Q: The target is the NifT/FixU protein from Pseudomonadota: MKVMVRRTAKGPSIYVPKKDLEQPVVEMEHPALWGGWVRLKNGWVLDLPEMAADTRLPVTVEARRRGEE

The starting nanobody, numbered sequentially along its chain, is: ELQLVESGGGLVQAGGSLTVSCAASGRIDSNYAVGWSRQAPGKERELVAGIFGGDLIFYADTVKGRFTISRDNAKNTLYLQMNSLKPEDTAMYYCAAVNSGAGGGYKFYWGQGTQVTVSG

Predicted complex (target, then binder):
């Protein structure tokens, strides 16, 4: 699914344009945002693609929601 | 090879404050995501705070409002200021750095940890 990874004053957030849904990231696999999973406040877990550590935000990427195809 | 060494851990009473530090053997500002993880006995390591892209800060919900991550690039040092400490914060605190290489590999660097024990 396509998601926009955004910065906010409270940290990274995920916006899903198809659902008009924005959720803060509340847990991460490791300090790099990319190449691991993140947990959203609504309980979703997304696998984020590998990107450079200095990737500028916001950016739209393809992410996989765990528990969906 | 990047090396990370934590210091500043110790015994502190509940409600107290403590700052832990992480000295890096090289520059860690532009090519690394950095952060602090902790591991209590019998539990999995959890990311507590991180800095991505030089300036985007993450905190776990369990520490928001109490902990502050910062770094001093001139000293290659990462800090975690811990306030309003609780017994649940008792853990080994590890500094971490992740270098995202061109071509899709990540290299993870961990320190050996500094123990924080909160009594009370």

A: Every structure and binding effect here is a prediction, presumably a reasonable guess, and none is measured.

Q: The first variant combines I57L and Y106L. Binder I57, in CDR2, grazes target K10, G11 and P12. Binder Y106, in CDR3, hydrogen-bonds to the target backbone at W34 and M51 and lies against W34, G35 and E50. Does the pair reduce affinity?

A: No, it raises predicted affinity greatly, and this variant becomes the parent. L57 stays peripheral, while L106 gives up the hydrogen bonds and rests against target W34 and A53. Binder F58 gains target P12, and binder F108 and W110 gain target P31. Better packing across the interface may be responsible, but neither substitution can be credited alone.

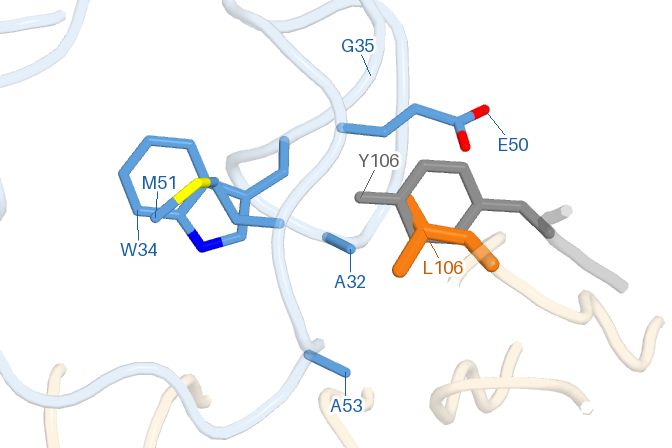
Y106L is shown with the old side chain in gray, the new one in orange, and target residues including W34, E50 and A53 in blue. These views use one predicted model apiece and draw its polar contacts as dashes; some don't hold up in repeat predictions, and the text doesn't count them.

Q: Binder F108, in CDR3, sits against target H30 and P31. Could F108L give a tighter hold?

A: No, the predicted hold is looser, so the parent stays. L108 only brushes target H30, and binder W110 loses target P31. Leucine probably lacks the reach and flat face that suit these two rings.

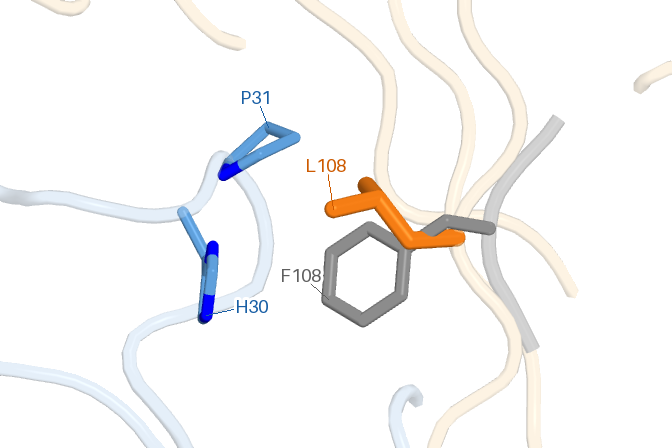
F108L is shown beside target H30 and P31.

Q: Binder F58, in CDR2, covers target P12 and V25 through M28, while N99 in CDR3 skims target A53. Is F58P with N99S a downgrade?

A: Yes, a large predicted downgrade, with no reliable placement on the target. Proline removes a broad aromatic surface and may distort the backbone, though N99S could contribute too.

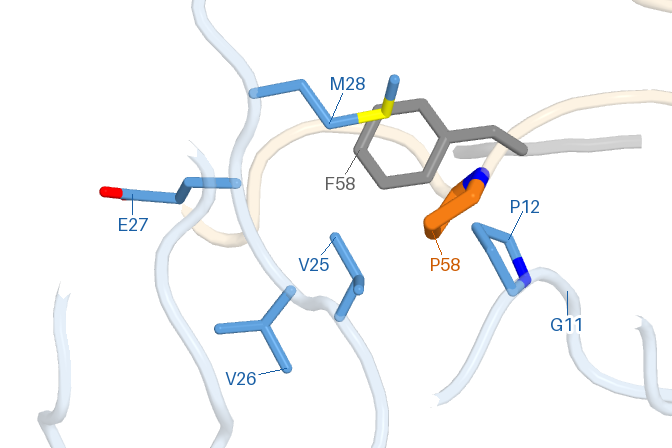
F58P is shown with target P12 and V25 through M28.

Q: Binder F52, in CDR2, contacts target M28, P31 and A32, and A96 in CDR3 meets target P31. Do F52M and A96W make a weaker binder?

A: Yes, it is predicted to be much weaker, and its position is uncertain. Tryptophan may be too large for alanine's space beside target P31, but its effect cannot be separated from the loss of the F52 ring.

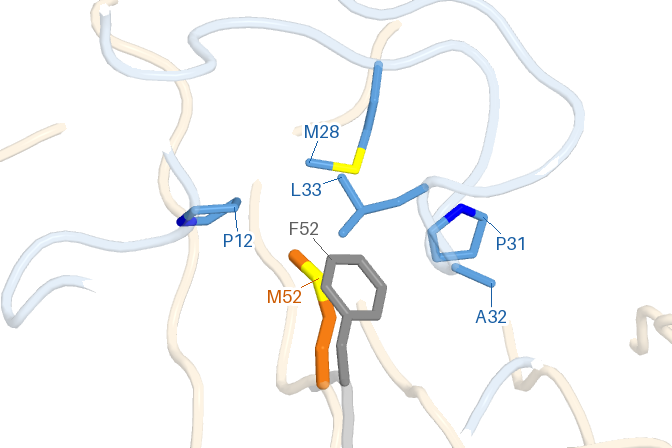
F52M is shown near target M28, P31 and A32.

Q: Next, F58V replaces the ring over target P12 and V25 through M28, and S100F replaces a CDR3 serine hydrogen-bonded to the backbone of target A53. Does this reduce affinity?

A: Yes, predicted affinity falls sharply, and no dependable complex emerges. Valine covers less surface and phenylalanine has no hydroxyl to offer the backbone, so either could be costly.

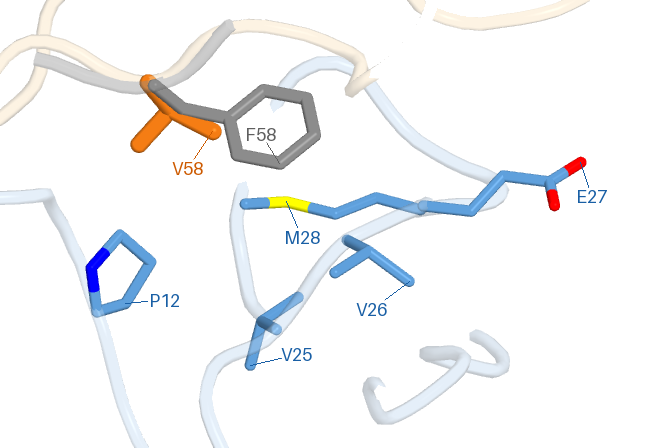
F58V is laid onto the parent's pose beside target P12 and V25 through M28.

Q: Could S100K alone, replacing that same partner of target A53, tighten the hold?

A: No, the modelled hold loosens. K100 leans against target A52, and the hydrogen bond is gone. Serine's short hydroxyl arm seems better matched to the nearby backbone than a long, flexible lysine.

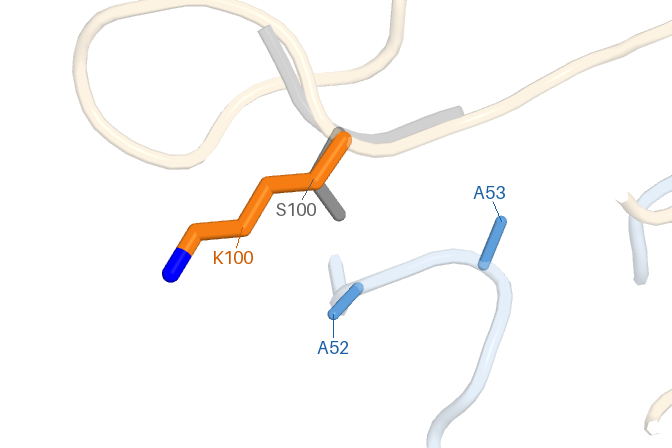
S100K is shown with target A52 and A53.

Q: Binder L56, in CDR2, nestles against target R7, G11 and P12. Should L56E be considered a downgrade?

A: Yes, a severe one in the prediction, which finds no convincing binding arrangement. Although a nearby arginine might seem to invite an acid, this spot probably needs nonpolar packing, and partly burying a charge is expensive.

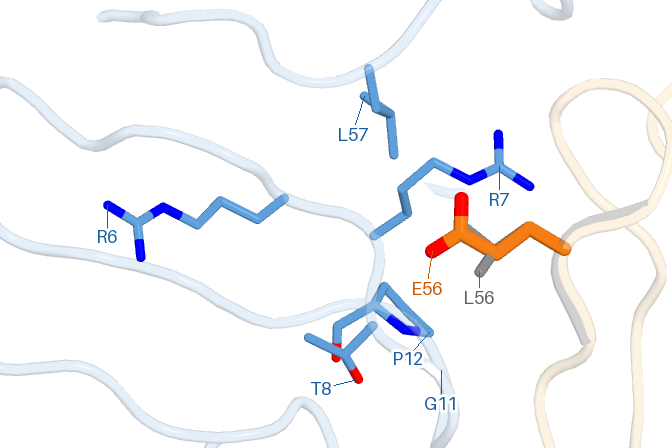
L56E is laid onto the parent's pose near target R7, G11 and P12.

Q: Binder V34, in CDR1, lightly touches target P31. Does V34M, together with L56Q at the contact with target R7, G11 and P12, weaken binding?

A: Yes, predicted binding is far weaker, with no trustworthy pose. Glutamine is neutral, so polarity at binder position 56 may be harmful even without charge, although V34M clouds that inference.

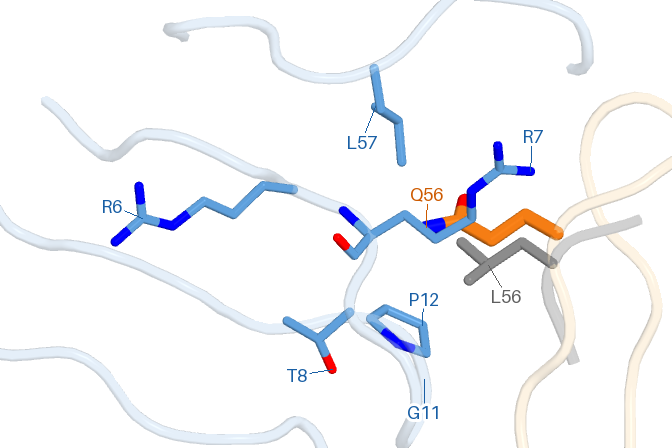
L56Q is shown near target R7, G11 and P12.

Q: Binder A33, in CDR1, rests on target A32. Does A33Y reduce affinity?

A: Yes, computed affinity drops steeply, and the nanobody cannot be placed with confidence. The two surfaces probably approach too closely here to admit a tyrosine ring.

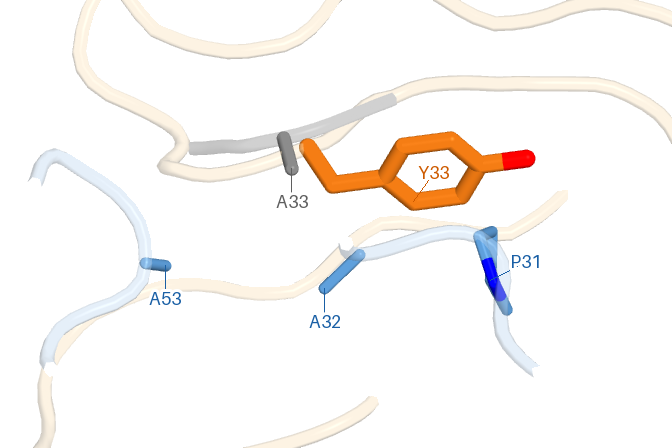
A33Y is laid onto the parent's pose beside target P31, A32 and A53.

Q: In the binder's CDR1, S30 grazes target D54 and V34 grazes target P31. Could S30K with V34L give a tighter hold?

A: Yes, the predicted hold is tighter, and this becomes the parent. Both new residues still make only glancing contact, so the contacts do not explain the gain. Lysine may be attracted to target D54, or leucine may support the loop.

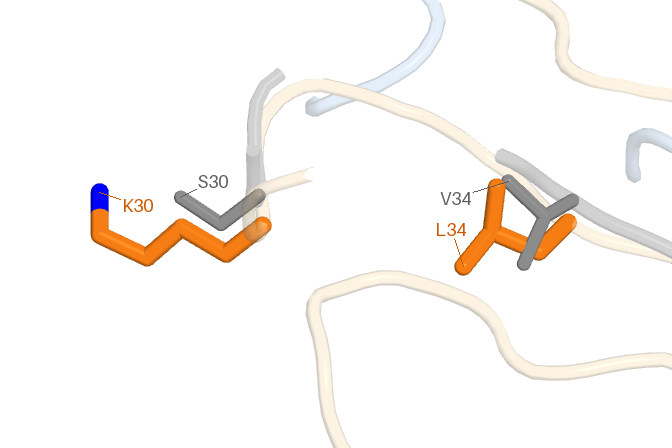
S30K and V34L are shown with no target residue close enough to be drawn.

Q: Binder D55, in CDR2, forms a salt bridge with target R7. Is D55E a downgrade from the parent?

A: Yes, a large predicted downgrade. E55 keeps the salt bridge, so the contacts leave this unexplained. Perhaps the extra methylene makes the pairing more strained or more costly to hold still.

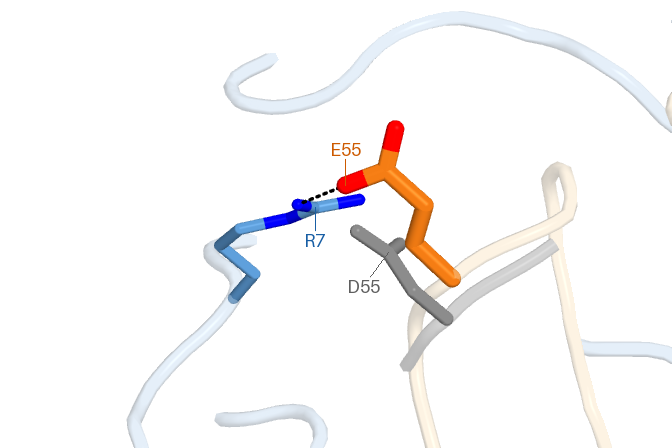
D55E is shown with target R7.

Q: Binder G105, in CDR3, just reaches target E50. Does G105Y, paired with F58V at the contact with target P12 and V25 through M28, make a weaker binder?

A: Yes, it is expected to be far weaker, and no clear pose is found. Every replacement of F58 so far fares badly, which suggests that the ring matters, though each comes with a second substitution.

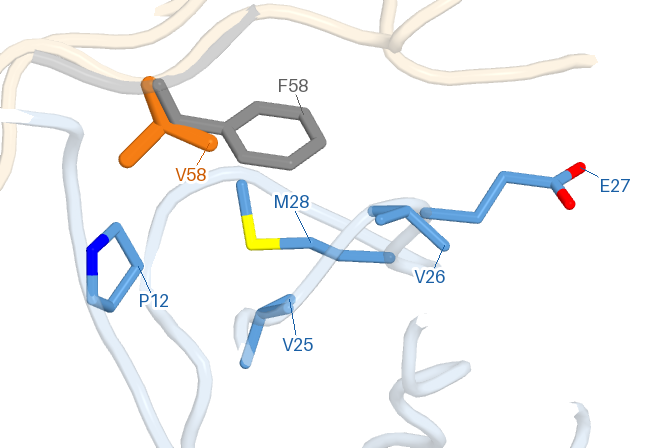
F58V is shown with target P12 and V25 through M28.

Q: Binder L56 meets target R7, G11 and P12, and V98 in CDR3 meets target P31 and A32. Do L56D and V98T reduce affinity?

A: Yes, predicted affinity is greatly reduced, leaving the bound position unresolved. Both put polar groups into packing contacts. The result agrees with L56E, but the share due to V98T is unknown.

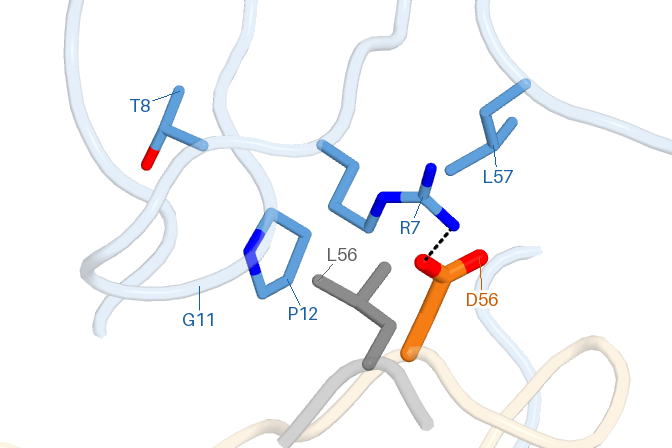
L56D is shown near target R7, G11 and P12.

Q: Binder N31, in CDR1, skims target A53 and D54, while binder F52 now lies against target M28, P31, A32 and L33. Could N31S with F52I tighten the hold?

A: No, the predicted hold stays similar, and the parent is kept. S31 remains marginal, and I52 contacts target P12, M28 and L33. Binder A33 gains target P31 and binder L47 gains target H30, but binder F108 and W110 lose target P31. These packing changes may roughly cancel.

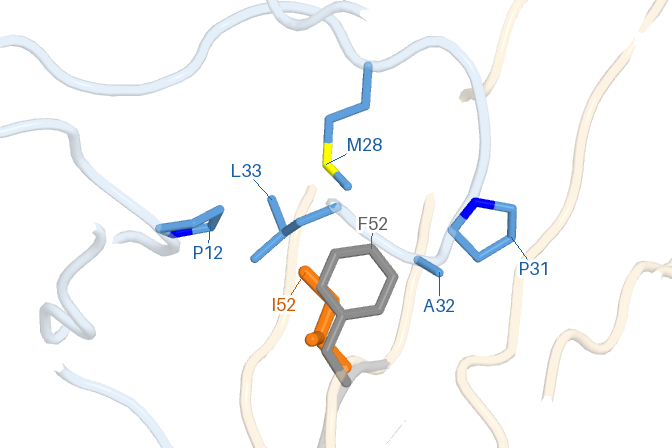
F52I is shown among target P12, M28, P31 and L33.

Q: Binder L106 rests against target W34 and A53. Is L106R a downgrade when combined with F52L, at the contact with target M28 and P31 through L33?

A: Yes, it is a predicted downgrade. R106 hydrogen-bonds to the backbone of target W34 and G35, and L52 contacts target P12, M28 and P31. Binder A33 gains target P31, but binder F58, D61 and F108 lose target P12, V26 and P31, respectively. The lost packing may outweigh the new bonds.

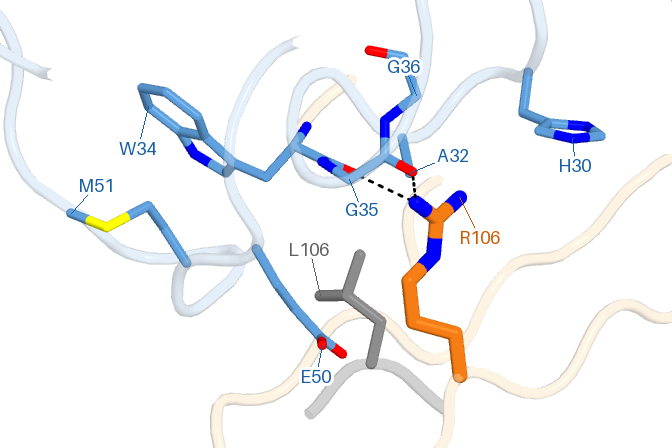
L106R is shown near target A32, W34, G35 and E50.

Q: Does L106R alone, replacing the leucine against target W34 and A53, make a weaker binder?

A: It is predicted to be stronger, in fact, and becomes the parent. R106 again bonds to the backbone of target W34 and G35, lies along G35 and E50, and now forms a salt bridge with E50. That apparently outweighs binder F58 and D61 losing target E27 and V26, and binder S100 losing its bond to target A53. The comparison also points to F52L as the liability in the previous variant.

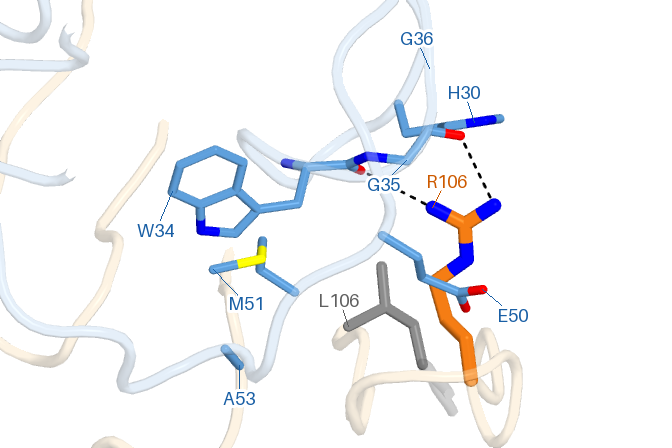
L106R is shown with target W34, G35, E50 and A53.

Q: Binder G35, in CDR1, brushes target P31, and binder D55 pairs with target R7. Do G35A and D55M reduce affinity?

A: Yes, predicted affinity falls a long way, and the nanobody shifts. M55 only grazes target R7, while A35 presses on target P31. Binder F58 regains target E27, but binder A96 and V98 lose target P31 and A32, and R106 loses its bond to target G35. The missing salt bridge, crowding by the added methyl, or both may be responsible.

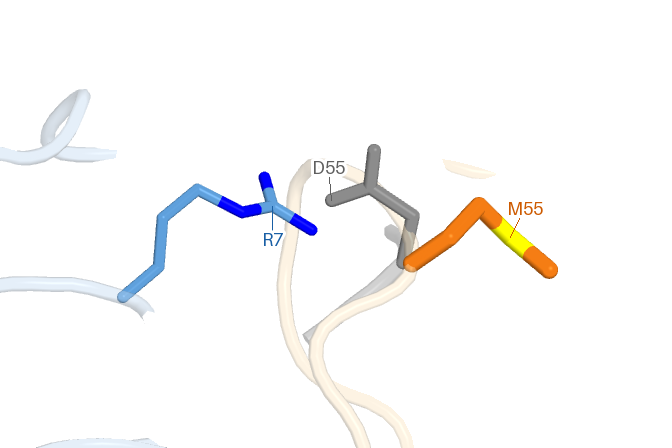
D55M is shown beside target R7.

Q: Binder N31 lightly touches target A53 and D54, and binder F52 contacts target M28, A32 and L33. Could N31F with F52I give a tighter hold?

A: No, the modelled hold is far looser. F31 finds no stable contact, and I52 keeps only target M28. Binder Y32 gains target A32 and A53, and binder A33 gains target P31, but binder A96 and W110 lose P31, and R106 stops packing against target E50. Since F52I is tolerated alongside N31S, suspicion falls on N31F, although the parent also differs.

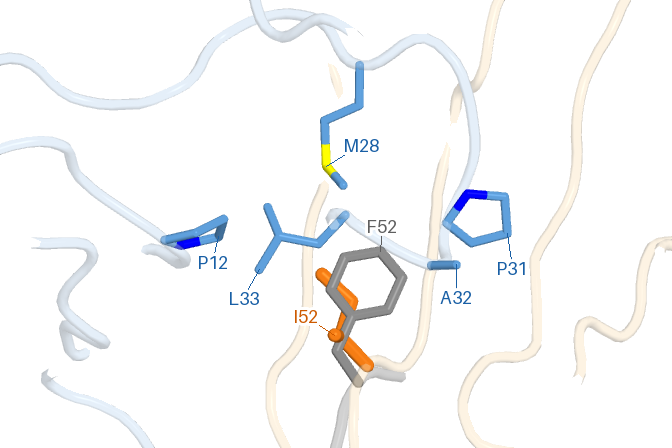
F52I is shown near target M28, A32 and L33.

Q: Which design is best overall?

A: The one carrying S30K, V34L, I57L and Y106R relative to the start, which it is predicted to far outperform. Its sequence is: ELQLVESGGGLVQAGGSLTVSCAASGRIDKNYALGWSRQAPGKERELVAGIFGGDLLFYADTVKGRFTISRDNAKNTLYLQMNSLKPEDTAMYYCAAVNSGAGGGRKFYWGQGTQVTVSG

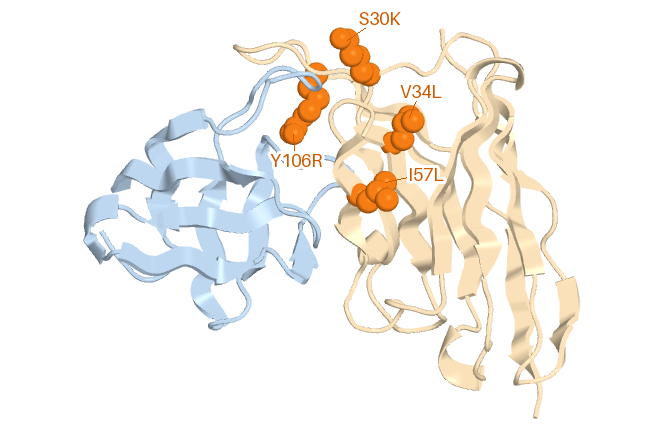
The final complex is shown with the target in pale blue, the binder in pale orange, and side chains that differ from the start as orange spheres.

Q: What does this target want from a binder?

A: The predictions favor nonpolar packing supported by well-placed polar contacts. In CDR2, that means leucine at 56 against target R7, G11 and P12, and probably an aromatic ring at 58 over target P12, V26 and M28. Phenylalanine at binder 52 suits target M28, A32 and L33, with isoleucine tolerated in one pairing. The target's H30 to A32 loop is surrounded by binder A33, L47, A96, V98, F108 and W110, with a small side chain preferred at 33, probably also at 96, and a ring at 108.

Among polar contacts, they favor aspartate at 55 for target R7, serine at 100 for the target backbone around M51 to A53, and arginine at 106 for target E50 and the backbone of W34 and G35. Binder K30, beside target D54, and L34 are favored as a pair.

The predictions argue against polar residues at binder position 56, bulk where the small residues sit, and shrinking the rings at 58 and 108. Even conservative substitutions need care, since D55E keeps its salt bridge and still loses much of its predicted binding strength.